# Side-chain replacements in a minibinder against beta-hydroxyacyl-ACP dehydratase

The starting design is a 69-residue minibinder that lays two helices and the loop between them against beta-hydroxyacyl-ACP dehydratase from Thermoactinomycetaceae. All structures and binding outcomes here are computational predictions, and none comes from an assay.

Target sequence: MRETESFVKERGFLNEILKVLPHRRPFLLVDRICERQSGLWVRGYKNLSWSDWFFDQESEKPAMPFMLAVESIAQLSAFLDEEPRGDLGFLASFKFVYFRHHAFPGDRLDLFFEAVKRKGAFLIGKGEARVGGKTVIEAEQMSIYLSTAN

Starting design: PKLTPEPPSSYNEDEVRRVLGDEGFKRFKRLSPWKQAQVAAMIKMKVIADDEVLANLGFTKDDFKKLAQ

Binder helix 3 covers a largely nonpolar target patch formed by Phe13, Pro65, Phe66, Met67 and Phe94. In the following loop, binder Ile48 and Asp50 pair backbone to backbone with the target strand at Val97 and Phe99. Helix 4 meets target Arg100, His101 and His102, while the N-terminal loop rests on target Ile17, Val20 and Trp53.

Each round modifies the incumbent, the best design so far, and is judged against it. Below, target residues are labelled as such; all others are the binder's.

## Round 1: Q38W+V53M

The Q38W+V53M variant is set against the incumbent, and its predicted binding is far inferior. Gln38 in helix 3 normally fits against target Pro65, Phe66 and Met67, hydrogen-bonding to the Phe66 backbone. Val53 in helix 4 lies against target Phe99 through His102. The variant cannot be placed reliably, and the larger side chains may crowd either site.

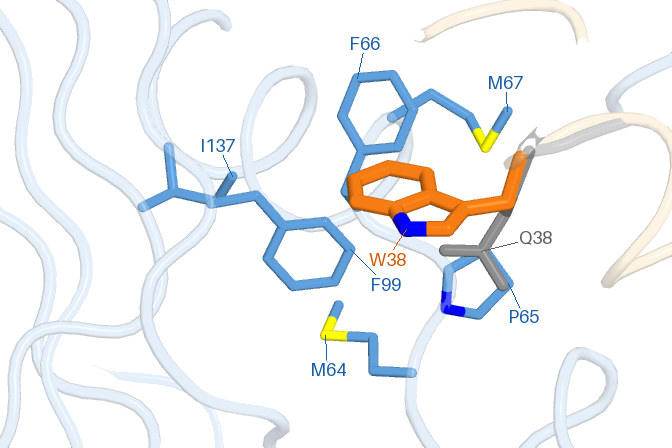
Q38W, laid onto the earlier pose near target Pro65, Phe66 and Met67, with the old side chain gray, the new one orange and target residues blue. In every panel, a dashed line is a polar contact in that particular model; a bond that most other predictions lack is treated as absent in the text.

## Round 2: W34F+K44D

With W34F+K44D, predicted binding goes down. In helix 3, Trp34 rests on target Trp53 and Pro65, whereas the smaller Phe34 only grazes target Trp53 and Phe54. Asp44 loses the contact Lys44 makes with target Phe13, and the binder shifts. Both replacements remove nonpolar surface, so either could be responsible.

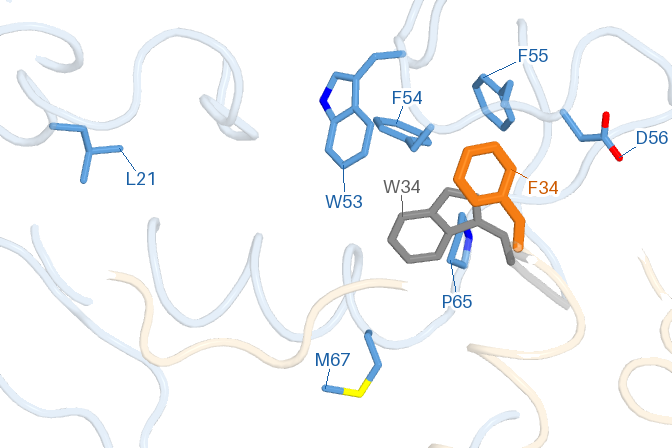
W34F near target Trp53, Phe54 and Pro65.

## Round 3: S32N

Binding under S32N is predicted to be impaired. Both serine and asparagine at this loop position merely brush target Asp56. However, the binder moves, parting Trp34 from target Trp53 and Gln38 from target Met67. The local contacts do not explain the result.

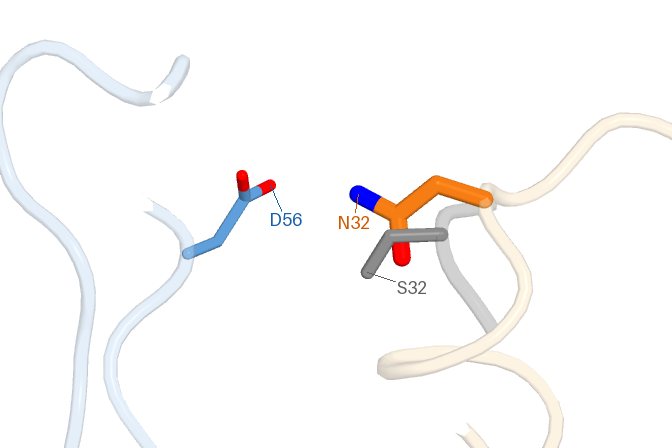
S32N beside target Asp56.

## Round 4: Y11F+Q38K+A41S+N56D

Against the incumbent, Y11F+Q38K+A41S+N56D is far inferior in predicted binding. No dependable pose emerges. Loop residue Tyr11 has little contact to lose, but Gln38 and Ala41 lie on target Phe66, and Asn56 on target His102. A long cation and a hydroxyl may suit the nonpolar patch poorly, though their effects cannot be separated from the others.

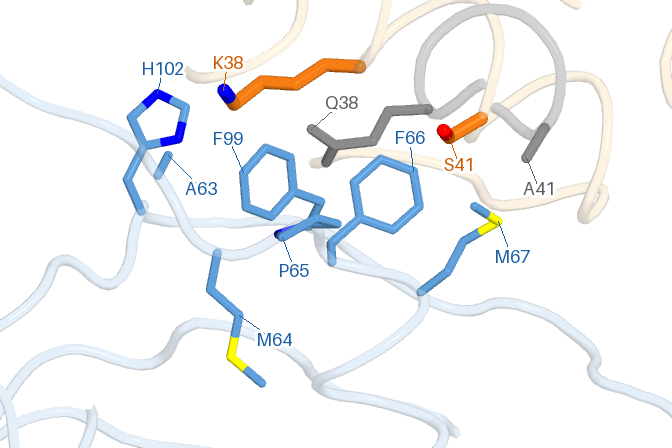
Q38K and A41S near target Pro65, Phe66 and Met67.

## Round 5: P8M

With P8M, predicted binding stays put. Pro8 in the N-terminal loop sits on target Ile17 and Val20, while Met8 finds no lasting partner. The binder repositions, with Trp34 trading target Trp53 for Asp56. The proline's contacts appear dispensable here, and the starting design is retained.

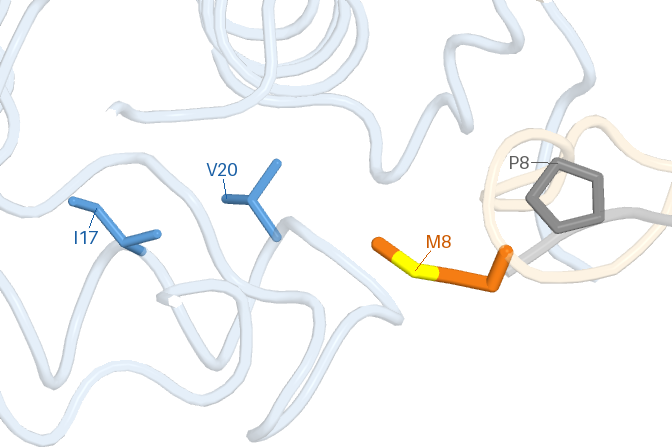
P8M near target Ile17 and Val20.

## Round 6: E6R+Q38D

Modelled binding under E6R+Q38D is impaired. Loop position 6 skims target Val20 with either charge. Asp38 keeps the glutamine's hydrogen bond to the target Phe66 backbone but no longer reaches target Met67. Met42 leaves target Phe66, while Ala41 and Val47 gain contacts. These mixed changes single out neither replacement.

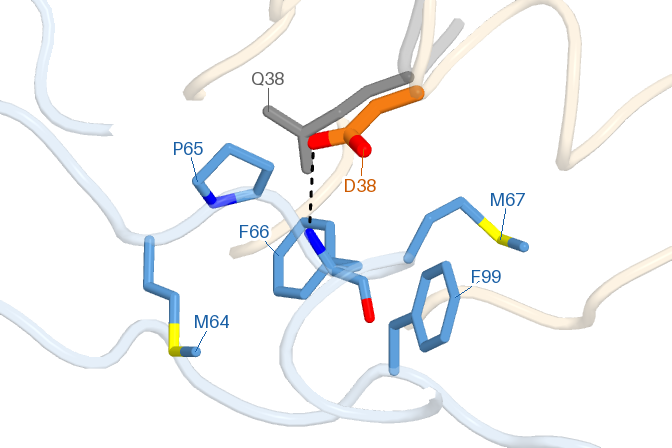
Q38D beside target Pro65, Phe66 and Met67.

## Round 7: K44F

The K44F variant proves far inferior to the incumbent in predicted binding. Lys44 lies against target Phe13, so an aromatic partner might seem suitable, yet the complex has no reliable pose. A bulky, rigid ring may not fit where a flexible lysine can bend aside.

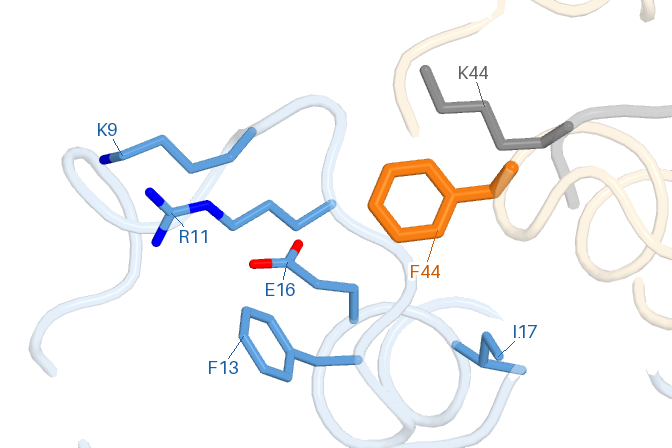
K44F near target Phe13, Glu16 and Ile17.

## Round 8: L3H+A41G

With L3H+A41G, predicted binding is about level. His3 gives up the leucine's faint contact with target Phe27, and Gly41, lacking a methyl group, scarcely reaches target Phe66. As the binder shifts, Gln38 loses packing, but Met42 gains target Phe99 and Val47 gains target Phe94, perhaps in compensation. The incumbent stands.

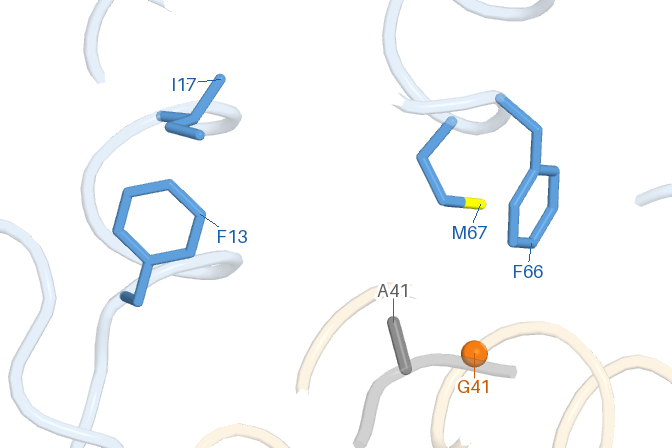
A41G near target Phe66 and Met67.

## Round 9: Y11F+L57Y

Binding under Y11F+L57Y is predicted to be improved. Phe11 loses the tyrosine's slight contact with target Phe13. In helix 4, Leu57 has no steady partner, while Tyr57 just reaches target Phe99 and His102. In the shifted pose, Val47 gains target Phe94 and Ala49 gains target Phe99. Closer seating along the strand may explain the gain, and both replacements are carried forward.

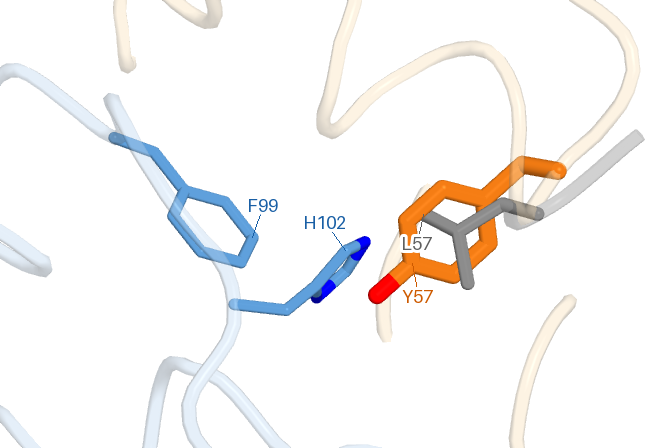
L57Y beside target Phe99 and His102.

## Round 10: W34Y+V47A+I48Y+V53S

Set against the new incumbent, W34Y+V47A+I48Y+V53S is far inferior in predicted binding. No trustworthy pose results. The replacements disturb Trp34 on target Ile17, Val20 and Pro65, Val47 and Ile48 along the target strand, and Val53 by the target histidines. Lost nonpolar packing is a plausible cause, but no one site can be blamed.

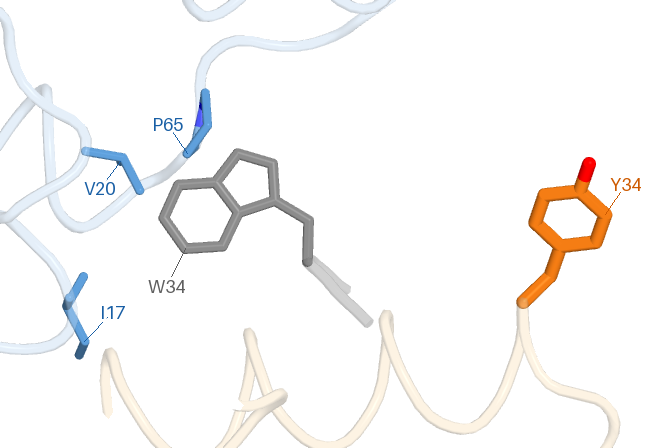
W34Y, laid onto the earlier pose near target Ile17, Val20 and Pro65.

## Round 11: V47P

With V47P, predicted binding drops sharply. Pro47 keeps the valine's contacts with target Phe66 and Val97 but loses Phe94, and the binder shifts. Proline restricts the backbone, which may strain the loop just before Ile48 pairs with the target strand.

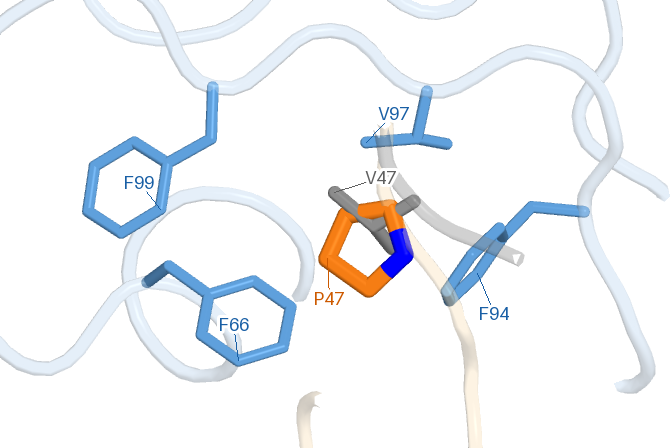
V47P among target Phe66, Phe94, Val97 and Phe99.

## Round 12: Y57E

Computed binding under Y57E is impaired. Glu57 still brushes target His102 but not Phe99, and the contacts of Val47 with target Phe94 and Ala49 with target Phe99 disappear. A new hydrogen bond from Ser10 to target Glu16 does not make up for this. The reversal suggests that the tyrosine ring helps seat the neighbouring loop.

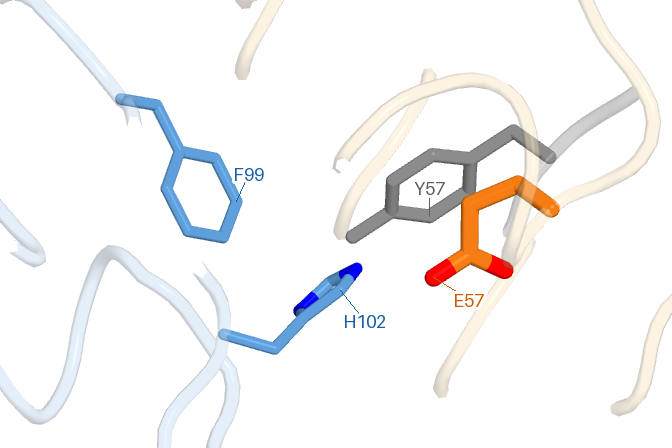
Y57E near target Phe99 and His102.

## Round 13: N56Y

The N56Y variant is superior to the incumbent in predicted binding. Asn56 contacts only target His102. Tyr56 keeps that contact, adds target Ala63 and hydrogen-bonds to the backbone of target Lys61 and Ala63. Its ring apparently spans the gap and delivers a hydroxyl to that loop. Tyr57 also settles onto target His102, although Gln38 loses packing on target Phe66. N56Y is carried forward.

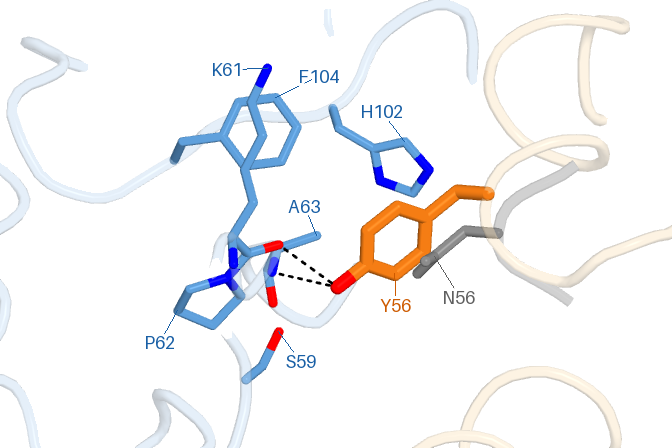
N56Y among target Lys61, Ala63 and His102.

## Round 14: L3E+V53M

With L3E+V53M, predicted binding falls. Position 3 stays clear of the target. Met53 touches the same residues as valine but loses the backbone hydrogen bond to target His102, and Asp50 loses its backbone pairing with target Phe99. The longer side chain may push this segment away, although L3E could also contribute.

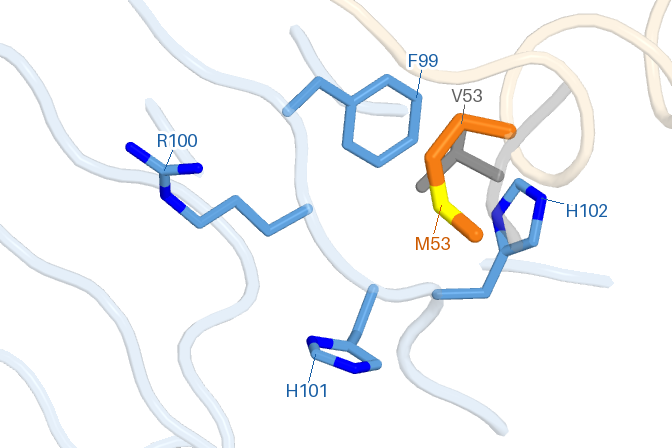
V53M against target Phe99, Arg100, His101 and His102.

## Round 15: K26E+Q38D+A41L+K44A

Predicted binding under K26E+Q38D+A41L+K44A is improved. Position 26 in helix 2 remains away from the target. Gln38 by now touches only target Pro65, whereas Asp38 adds Phe66 and hydrogen-bonds to the backbone of target Phe66 and Met67, as suits a carboxylate facing amide groups. Leu41 trades the alanine's contact with target Phe66 for Met67 and Phe94. Ala44 meets target Phe13, which Lys44 has left, and Trp34 returns to target Trp53.

Helix 3 appears to fit better as a whole. Since Q38D also features in the unfavorable round 6, its value may depend on its neighbours. All four replacements are carried forward, with none individually credited.

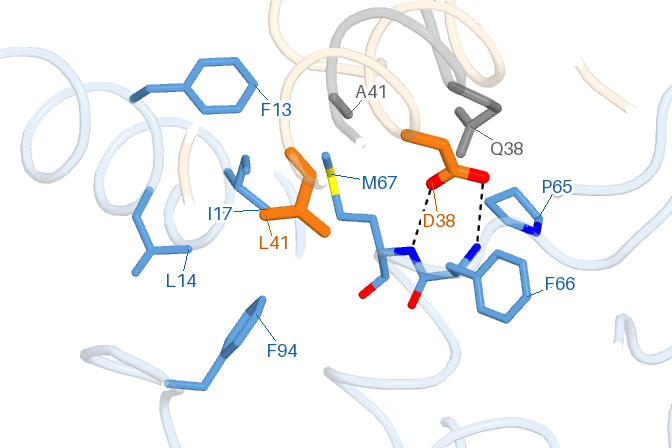
Q38D and A41L against target Pro65, Phe66, Met67 and Phe94.

## Round 16: A40E+L41Y+I43F+Q69N

Compared with the incumbent, A40E+L41Y+I43F+Q69N is inferior in predicted binding. Glu40 loses a faint contact with target Phe13, and positions 43 and 69 remain outside the interface. Tyr41 adds target Phe66 and Val70 to the leucine's partners, but the binder shifts, separating Ala37 from target Met67 and Val47 from target Tyr98. The ring may overfill the site, though it is not tested alone.

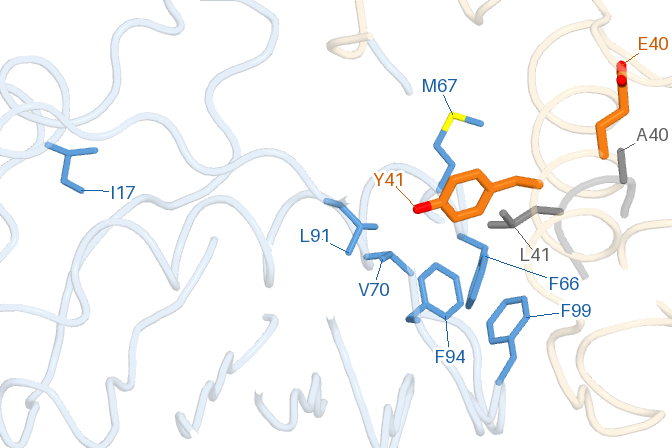
L41Y and A40E near target Phe66, Met67, Val70 and Phe94.

## Round 17: I43R+V53R

With I43R+V53R, predicted binding goes down steeply. Position 43 still makes no steady contact. Arg53 hydrogen-bonds to target His102 but loses the valine's contact with target Phe66. Val47 leaves target Tyr98 and Phe99, and Asp50 again loses its backbone pairing. A long cation near target Arg100 may be unfavorable in both size and charge.

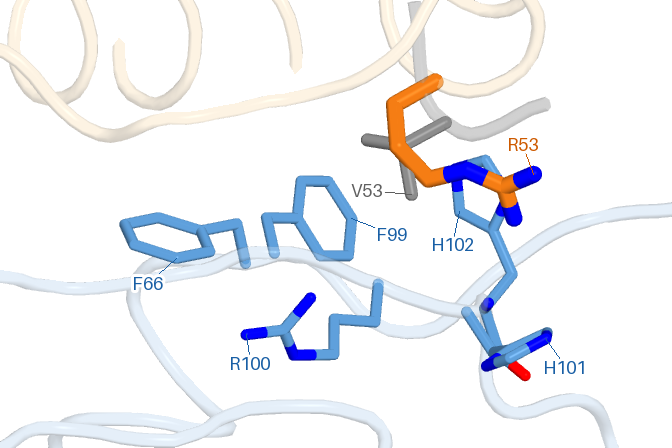
V53R near target Phe66, Phe99, Arg100 and His102.

## The final design

The best design is that of round 15, which carries Y11F+K26E+Q38D+A41L+K44A+N56Y+L57Y. Its predicted binding is far better than that of the starting design, and its interface is modelled with confidence.

Final sequence: PKLTPEPPSSFNEDEVRRVLGDEGFERFKRLSPWKQADVALMIAMKVIADDEVLAYYGFTKDDFKKLAQ

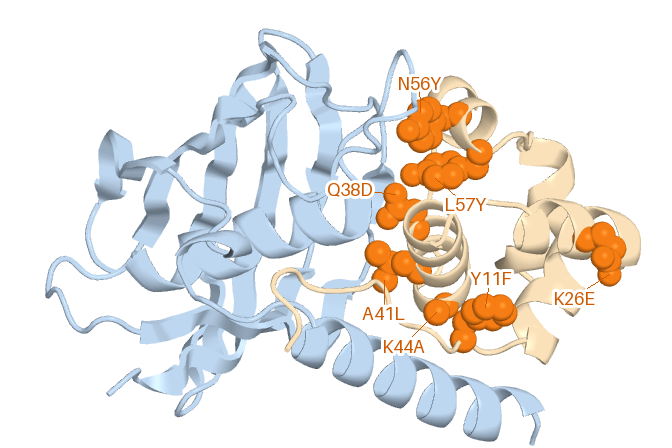
The final complex, with the target pale blue, the binder pale orange and side chains that differ from the start as orange spheres.

## What the target wants from a binder

On helix 3, the predictions favor nonpolar cover for the target patch from Trp34, Leu41, Met42 and Met45, with a small Ala44 against target Phe13. In that setting, a short hydrogen-bond acceptor, Asp38, suits the backbone of target Phe66 and Met67.

Along the target strand, they favor Val47 for packing, intact backbone pairing through Ile48 and Asp50, and the salt bridge from Asp50 to target Arg100. On helix 4, they favor a compact, nonpolar Val53 and tyrosines at 56 and 57 against target His102, with Tyr56 reaching the backbone of target Ala63.

Single replacements argue against Asn32, Phe44, Pro47 and Glu57. Combined replacements suggest, less firmly, avoiding long or bulky side chains at 38, tyrosine at 41, smaller rings at 34 and departures from valine at 53. Added contacts do not by themselves improve predicted binding, particularly when the pairing with the target strand gives way.